Side-chain changes in a nanobody designed against a NadR/Ttd14 AAA domain protein

The target was a NadR/Ttd14 AAA domain-containing protein from an Acidiferrobacteraceae bacterium: MSPQHSNAQDLEPKKRIVLTGSECTGKTRLVQALAEHFGCPCSQEAARAYLDKKGAPLNRQDIEPIARQQIALEDTAASQPGSLVIHDTDLLSTMIYAQHYYHYCPDWIIETAQSRARGLYLLCDSDLPWIPDGLQRDQGLHHQRSQIQALFVTVLRKTGQHWLTIGGLGQVRTLSAIATIENFLDSAISTHSNIDSQSRDN

The starting nanobody, numbered sequentially, was: EVQLQASGGGLVQPGGSLRLSCAASGISIRISFTSWYRQAPGKQREVVATITGKGRTGYQDSVEGRFTISRDMAKNTVYLQMNSLKPEDTAVYFCNAVDLKYGMPQYWGQGTQVTVSS

Modelled complex:
């Protein structure tokens, strides 16, 4: 496209959808299915690729490289043409997991995650099958996932983000997410003049 | 030890103004979410206003345009300027902070009473 017309595309910010929350089965496949349905670019989660390349458990020193890779993946997807982008997580997730696992997060990640956060957040519920063998340990695992989910809710509320929980599995979850995104896109069009009052914690 | 010291409440007539202060120690408001909540008699505590470490603000619908949350980084203090007060604003007001640096614990200040009546 010619440089003379790039300013028209910059008058309205690209719509942004983020799938996030505690770990859930098939989130990556869901992001890809949504991007295909809406015909838009998407980004992948940086932490998985980083872990695979490292080949060892993550530690506190991995927070910053993962955050930089997450930013790069988000920016690459957002730079592509179109009016919508869908992210498999964003920098808020990096901050939240750092807090949960290490009780620490570098200042620049805290600041950058907040400044980048916008759009619609779809929180996936965790799904973990019950294992009879680990009854007591399974109850502890559900408690940990509740703690992580509470951190996501706190952050999304306090930063004034639009967010909704998406439940279910497979096709049901995909259809639910599509409907939710369509309602968000329709509401943003019909209530565009009211958007600047949506930074409230409610 | 983290402490949030709220002050500035009082009795005021409808249409009047009050300014609440929340002085924080042991926690940095620059890298925290800080908020004002209120609780009217017989009601649940509700968020009134929030300010992020980046200075982004949010307000409950019923107070938007009348209340302003702000901060003074040098004094590590958060304020709530309350204008055009109405009887339904009568409540105990609490400040709250979420520490974004060290694991996201929440801290609460003691309440300060705001009463709006003629």
């Amino acid at each position: 496209m010619s440089p003379q017309h790039s300013n028209a595309q910059d008058l309205e910010p690209k719509k942004r959808i983020v799938l996030t929350g505690s770990e859930c089965t098939g989130k990556t496949r869901l992001v890809q299915a949504l991007a295909e349905h809406f015909g838009c670019p998407c980004s992948q989660e940086a932490a998985r690729a980083y872990l695979d390349k490292k080949g060892a458990p993550l530690n506190r020193q991995d927070i910053e490289p993962i955050a930089r890779q997450q930013i790069a993946l988000e920016d690459t997807a957002a730079s592509q043409p179109g009016s919508l982008v869908i992210h498999d997580t964003d920098l808020l997730s990096t901050m939240i997991y750092a807090q949960h696992y290490y009780h620490y997060c570098p200042d620049w990640i805290i600041e950058t995650a907040q400044s980048r956060a916008r759009g619609l957040y779809l929180l996936c519920d965790s799904d973990l099958p019950w294992i009879p063998d680990g009854l007591q340990r399974d109850q502890g695992l559900h408690h940990q996932r509740s703690q992580i989910q509470a951190l996501f809710v706190t952050v999304l509320r306090k930063t004034g983000q639009h967010w909704l929980t998406i439940g279910g599995l497979g096709q049901v979850r995909t259809l639910s997410a599509i409907a939710t995104i369509e309602n968000f896109l329709d509401s943003a069009i019909s209530t565009h003049s009211n958007i600047d009052s949506q930074s409230r914690d409610n | 030890e983290v402490q949030l010291q709220a002050s500035g409440g009082g009795l005021v007539q409808p249409g009047g103004s009050l300014r609440l202060s929340c002085a924080a120690s042991g926690i940095s408001i620059r890298i925290s979410f800080t908020s004002w909540y209120r609780q009217a008699p017989g009601k649940q505590r509700e968020v009134v206003a929030t300010i992020t470490g980046k200075g982004r603000t949010g307000y409950q619908d019923s107070v938007e345009g009348r209340f302003t949350i702000s901060r003074d980084m040098a004094k590590n203090t958060v304020y709530l300027q309350m204008n055009s007060l109405k009887p339904e604003d009568t409540a105990v007001y609490f400040c709250n902070a979420v520490d974004l640096k060290y694991g996201m614990p929440q801290y609460w200040g003691q309440g300060t009473q705001v009463t709006v009546s003629s």

All structures and effects here came from computation, not experiment.

The first mutant was G58A/M104G. Binder G58 had no lasting contact, while M104, in CDR3, lay against target Q99, L151, T154 and V155. The result was a far looser predicted binder than the start, which remained the current lead. No reliable pose emerged, probably because glycine left that largely hydrophobic helical patch uncovered.

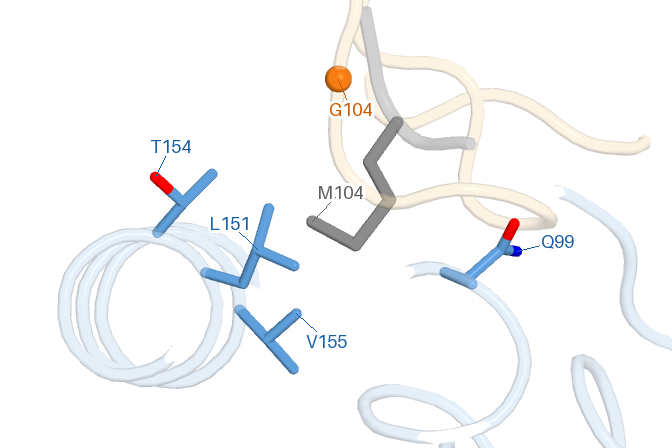
M104G overlaid on the earlier pose (old side chain gray, new orange), with target Q99, L151, T154 and V155 in blue. Only one of the repeated predictions is pictured each time, with dashes for its possible hydrogen bonds; only those that persist from model to model count as bonds in the text.

G58Q/K101Y replaced a CDR3 lysine that formed a salt bridge with target D107, leaned on Y104 and shared a backbone hydrogen bond with C105. This variant was predicted to be far weaker than the current lead and had no dependable pose. Losing the charge pair was a plausible cause.

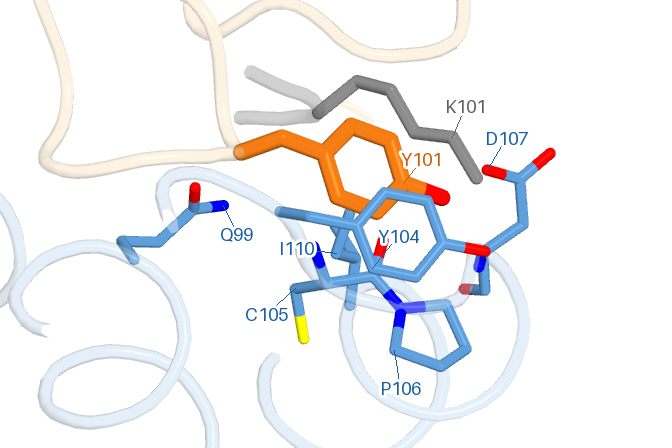
K101Y overlaid on the earlier pose, near target Y104, C105 and D107.

Consider G58R/K101R/Y102R/Q106E, which altered the same two positions, plus binder Y102, resting on target Y104, and the noncontacting binder Q106. It worsened predicted binding and left the placement uncertain. Keeping a positive charge at 101 was not enough in this combination, though no single change could be blamed.

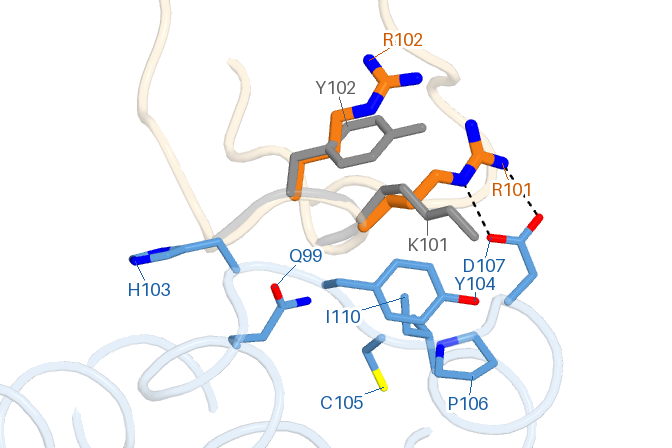
K101R and Y102R near target H103, Y104 and D107.

Next came T57S/G58H/Y59D/G103L. Of the three CDR2 residues, only Y59 grazed the target, at R200, while the backbone of binder G103 hydrogen-bonded to target Q99. Predicted binding was far looser, with no convincing pose. Leucine may have crowded a stretch of CDR3 that needed glycine's small size.

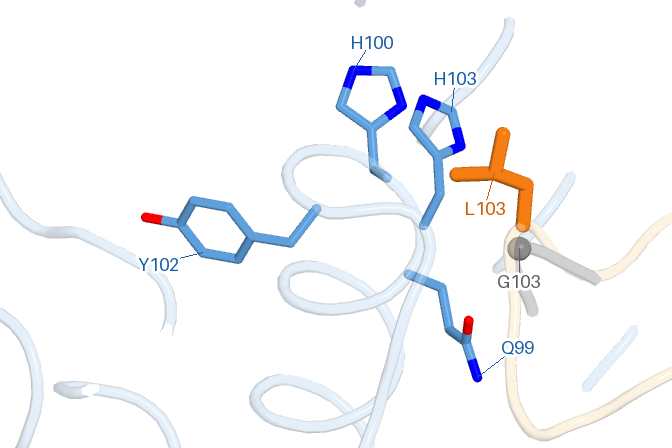
G103L overlaid on the earlier pose, near target Q99 and H103.

K54V/Y59R changed a CDR2 lysine lying against target E111 and Q114, along with the peripheral binder Y59. This variant was a far stronger predicted binder and became the current lead. V54 kept both partners, and R59 made no stable contact. A short, rigid valine may have suited that helix face better than a flexible lysine, but the contacts did not explain the gain, and neither change was tested alone.

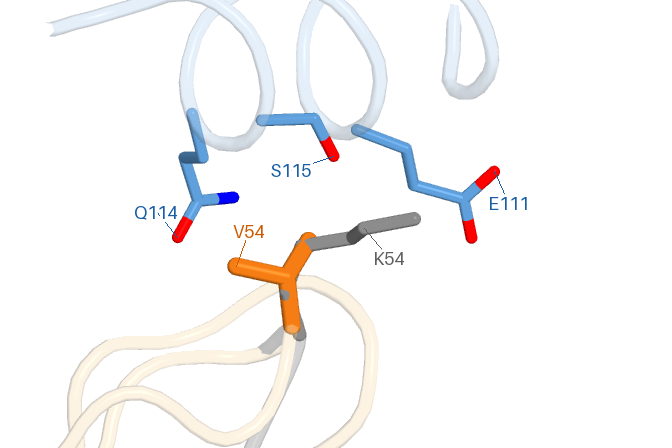
K54V beside target E111, Q114 and S115.

Take R56N/K101F, which replaced binder R56, hydrogen-bonded to the backbone of target A117, and the lysine paired with target D107. It sharply worsened predicted binding, and the complex could not be modelled reliably. Asparagine probably lacked arginine's reach, and phenylalanine could not form a salt bridge.

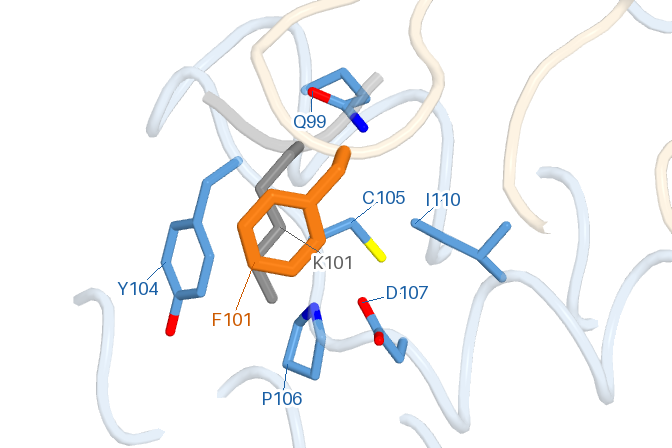
K101F near target Y104, C105 and D107.

R30G/M104G removed a CDR1 arginine, then salt-bridged to target D107 and E111, and the methionine covering target L151 and V155. The outcome was a far looser predicted binder without a trustworthy pose. Both mutants containing M104G had fared badly, suggesting that the methionine mattered, although the lost charge could also have contributed.

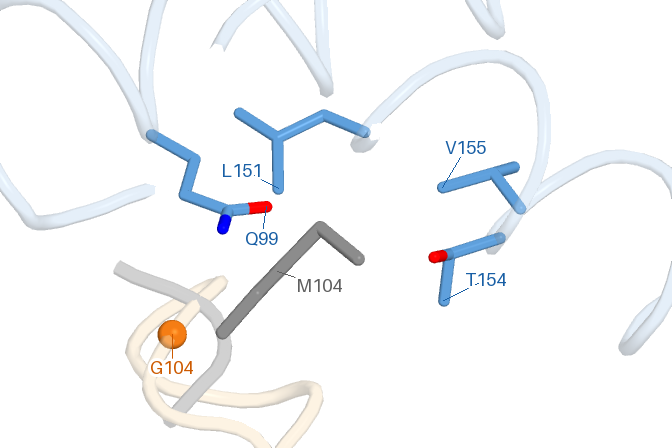
M104G with target Q99, L151, T154 and V155.

In F33Y/G53S/T57P/R59Y, the original CDR1 phenylalanine sat against target V155, K158 and T159, and the glycine's backbone hydrogen-bonded to target Q114. Binder T57 and R59 had no regular partners. The variant was predicted to be weaker than the current lead. Y33 kept its neighbors and added target Q114, to which S53 also hydrogen-bonded, so the contacts did not account for the loss. Proline may have strained CDR2, or undoing Y59R may have mattered.

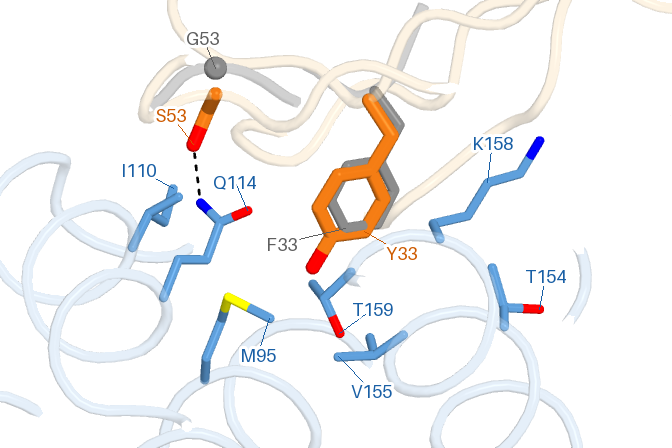
F33Y and G53S with target Q114, V155, K158 and T159.

Consider V98S/G103A in CDR3, where the valine brushed target K158 and the glycine bonded to target Q99. It greatly worsened predicted binding and gave no clear pose. Alongside the leucine result, this suggested that even a methyl group was unwelcome at 103, though V98S might have shared the blame.

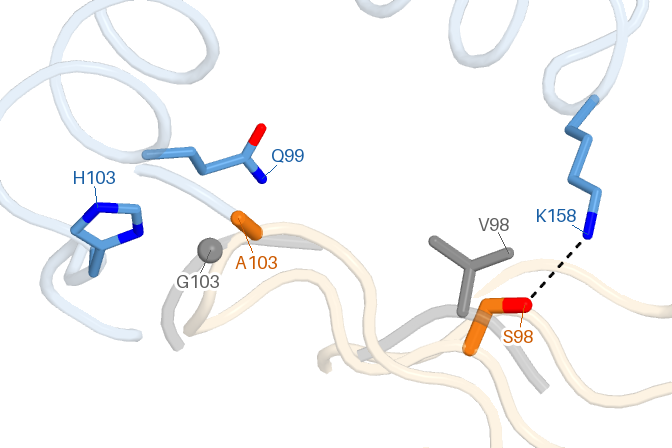
G103A and V98S near target Q99, H103 and K158.

The next mutant was I31R/T52N/G53P/G55F. Binder I31 touched target D107, binder T52 touched target T159, and the backbone at 53 bonded to target Q114, while binder G55 had no steady partner. Computed binding was far looser, and no placement was credible. Replacing two glycines, one with proline, may have distorted the CDR2 turn.

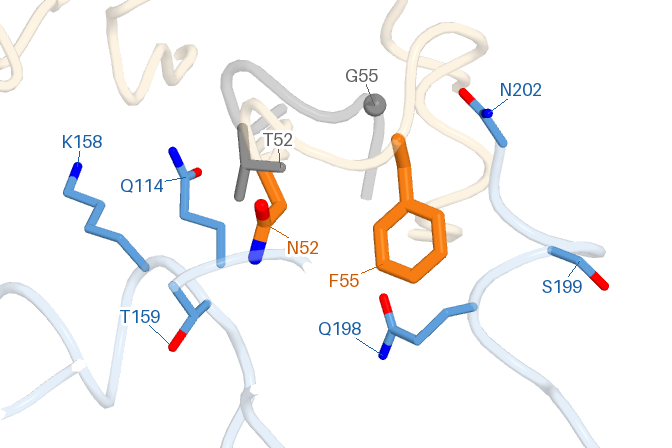
T52N and G55F overlaid on the earlier pose, near target Q114, K158 and T159.

F33Y/T52D changed two binder residues that both rested on target T159. This variant was a weaker predicted binder. Y33 held target V155 and K158 but lost T159, and D52 only skimmed target Q114 and T159. Binder V54 also lost target E111, and new contacts with target S115 and M95 did not compensate. The more polar pair probably fitted less well around T159.

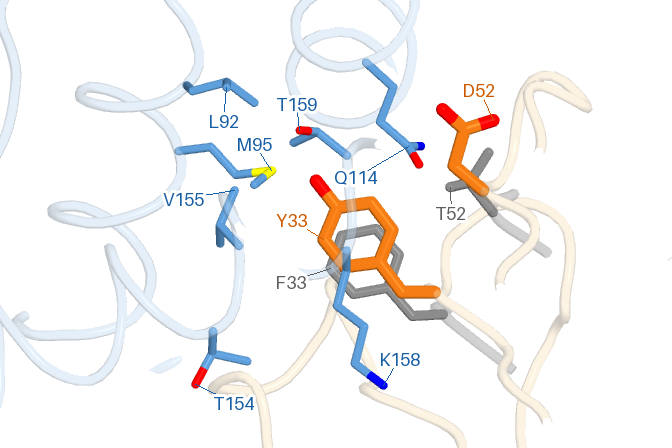
F33Y and T52D with target Q114, V155, K158 and T159.

Now take I31Y/G58K/V98I/Y102R. Binder I31 and Y102 lay against target D107 and Y104 respectively, V98 grazed target K158, and position 58 had no partner. These changes improved predicted binding, and the mutant became the current lead. Y31 spread across target D107, I110 and E111 and hydrogen-bonded to E111, while the other three made only glancing contacts. The pose shifted, costing binder G53 its bond to target Q114 and binder K101 its contacts with target Y104 and C105. Tyrosine, offering a ring and a hydrogen-bond donor to an acidic helix, was the likeliest contributor, but it was not tested alone.

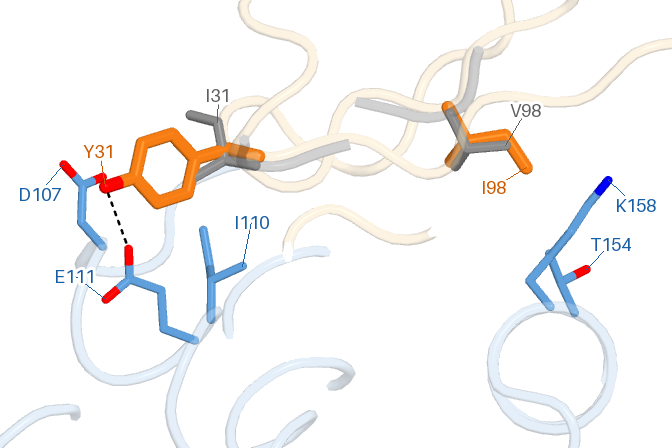
I31Y and V98I with target D107, I110, E111, T154 and K158.

F33L/R56S/R59S/L100F followed. Binder F33 still covered target V155, K158 and T159, R56 now bonded to the target backbone at Q114, S115 and A117, and R59 brushed target Q198. L100, in CDR3, touched target I110 and bonded through its backbone to Q99. The result was a far looser predicted binder. In a shifted pose, F100 added target M95, Q114 and V155, but S56 lost the backbone bonds, and both L33 and binder M104 lost V155. The larger ring may have displaced its neighbors, and the contacts gained apparently did not repay those lost.

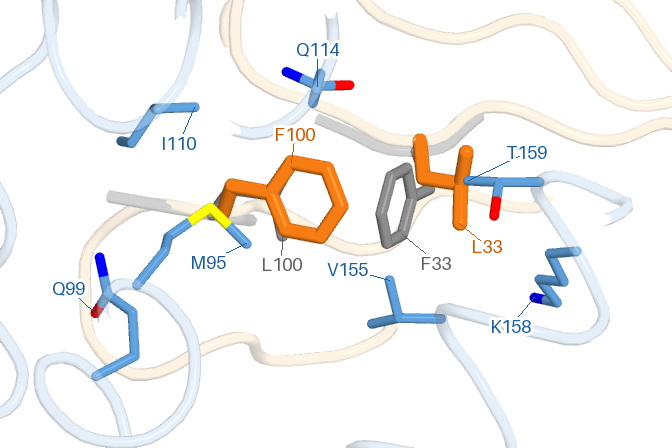
L100F and F33L with target M95, I110, Q114, V155 and K158.

F33I/T50L/N96S/L100I changed the same two hydrophobic residues, plus binder T50 and N96, which respectively pressed on and grazed target K158. The variant was predicted to be far weaker and lacked a reliable pose. Beta-branched isoleucines may have fitted poorly, or leucine may have crowded K158.

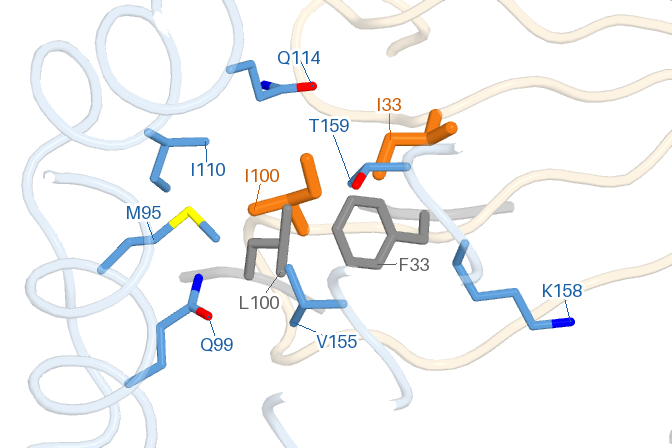
L100I and F33I near target I110, V155, K158 and T159.

Consider V54L/R56Y/R59Y/I98T. The valine sat on target E111 and Q114, R56 held the target backbone, and binder R59 and I98 made only light contacts. Predicted binding fell steeply, with no settled pose. Tyrosine probably could not reproduce arginine's hydrogen bonding, consistent with the asparagine and serine results at 56.

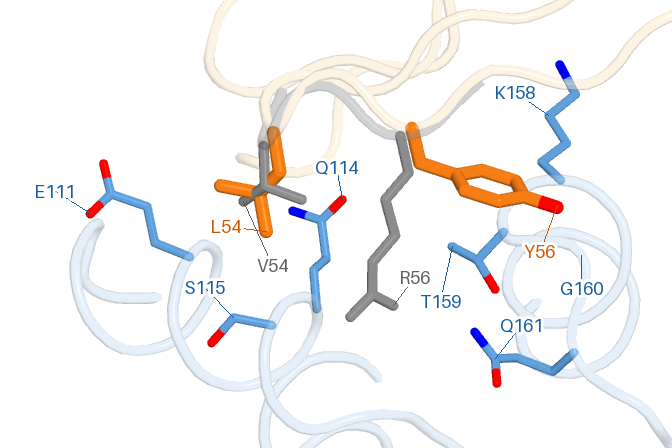
R56Y and V54L near target E111, Q114 and S115.

T52H/V54K replaced the threonine against target T159 and the valine against target E111 and Q114. The resulting nanobody was predicted to bind far more loosely than the current lead and could not be placed with confidence. That fitted the earlier apparent preference for valine over lysine at 54, although histidine may also have been too bulky at 52.

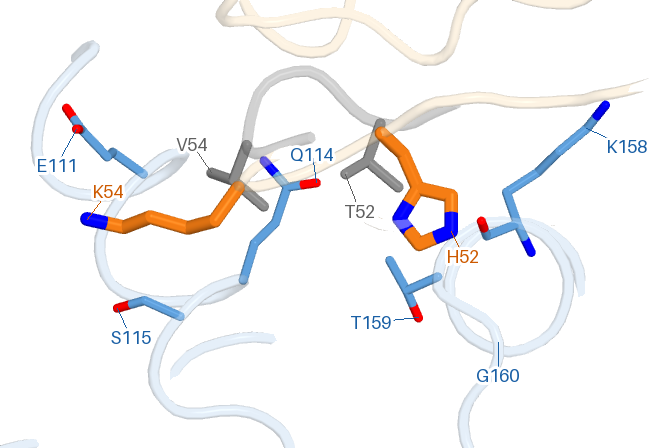
V54K and T52H near target E111, Q114 and T159.

The best design therefore carried I31Y/K54V/G58K/Y59R/V98I/Y102R, with a confidently modelled interface and far better predicted binding than the start: EVQLQASGGGLVQPGGSLRLSCAASGISIRYSFTSWYRQAPGKQREVVATITGVGRTKRQDSVEGRFTISRDMAKNTVYLQMNSLKPEDTAVYFCNAIDLKRGMPQYWGQGTQVTVSS

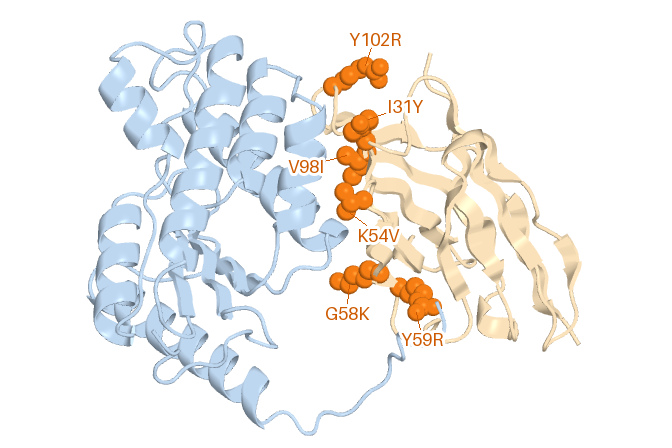
The final complex, with the target pale blue, the binder pale orange and the changed side chains as orange spheres.

The predictions favored a binder that met the target's acidic helix with positive charges, R30 at target E111 and K101 at target D107, alongside a tyrosine at 31 and a compact valine at 54. They favored hydrophobic side chains at binder F33, L100 and M104 to cover target I110, L151 and V155, and a long hydrogen-bond donor, R56, to reach the target backbone. Binder S35, Y37 and T50 surrounded target K158, a small neutral T52 met target T159, and the binder backbone at L100 and G103 held target Q99.

The changes to avoid were removing the side chain at 104, adding one at 103, replacing R56 or K101, and reshaping F33, T52, G53 or L100. Every mutant combined several changes, so these preferences remained inferences, and extra contacts alone did not guarantee better predicted binding.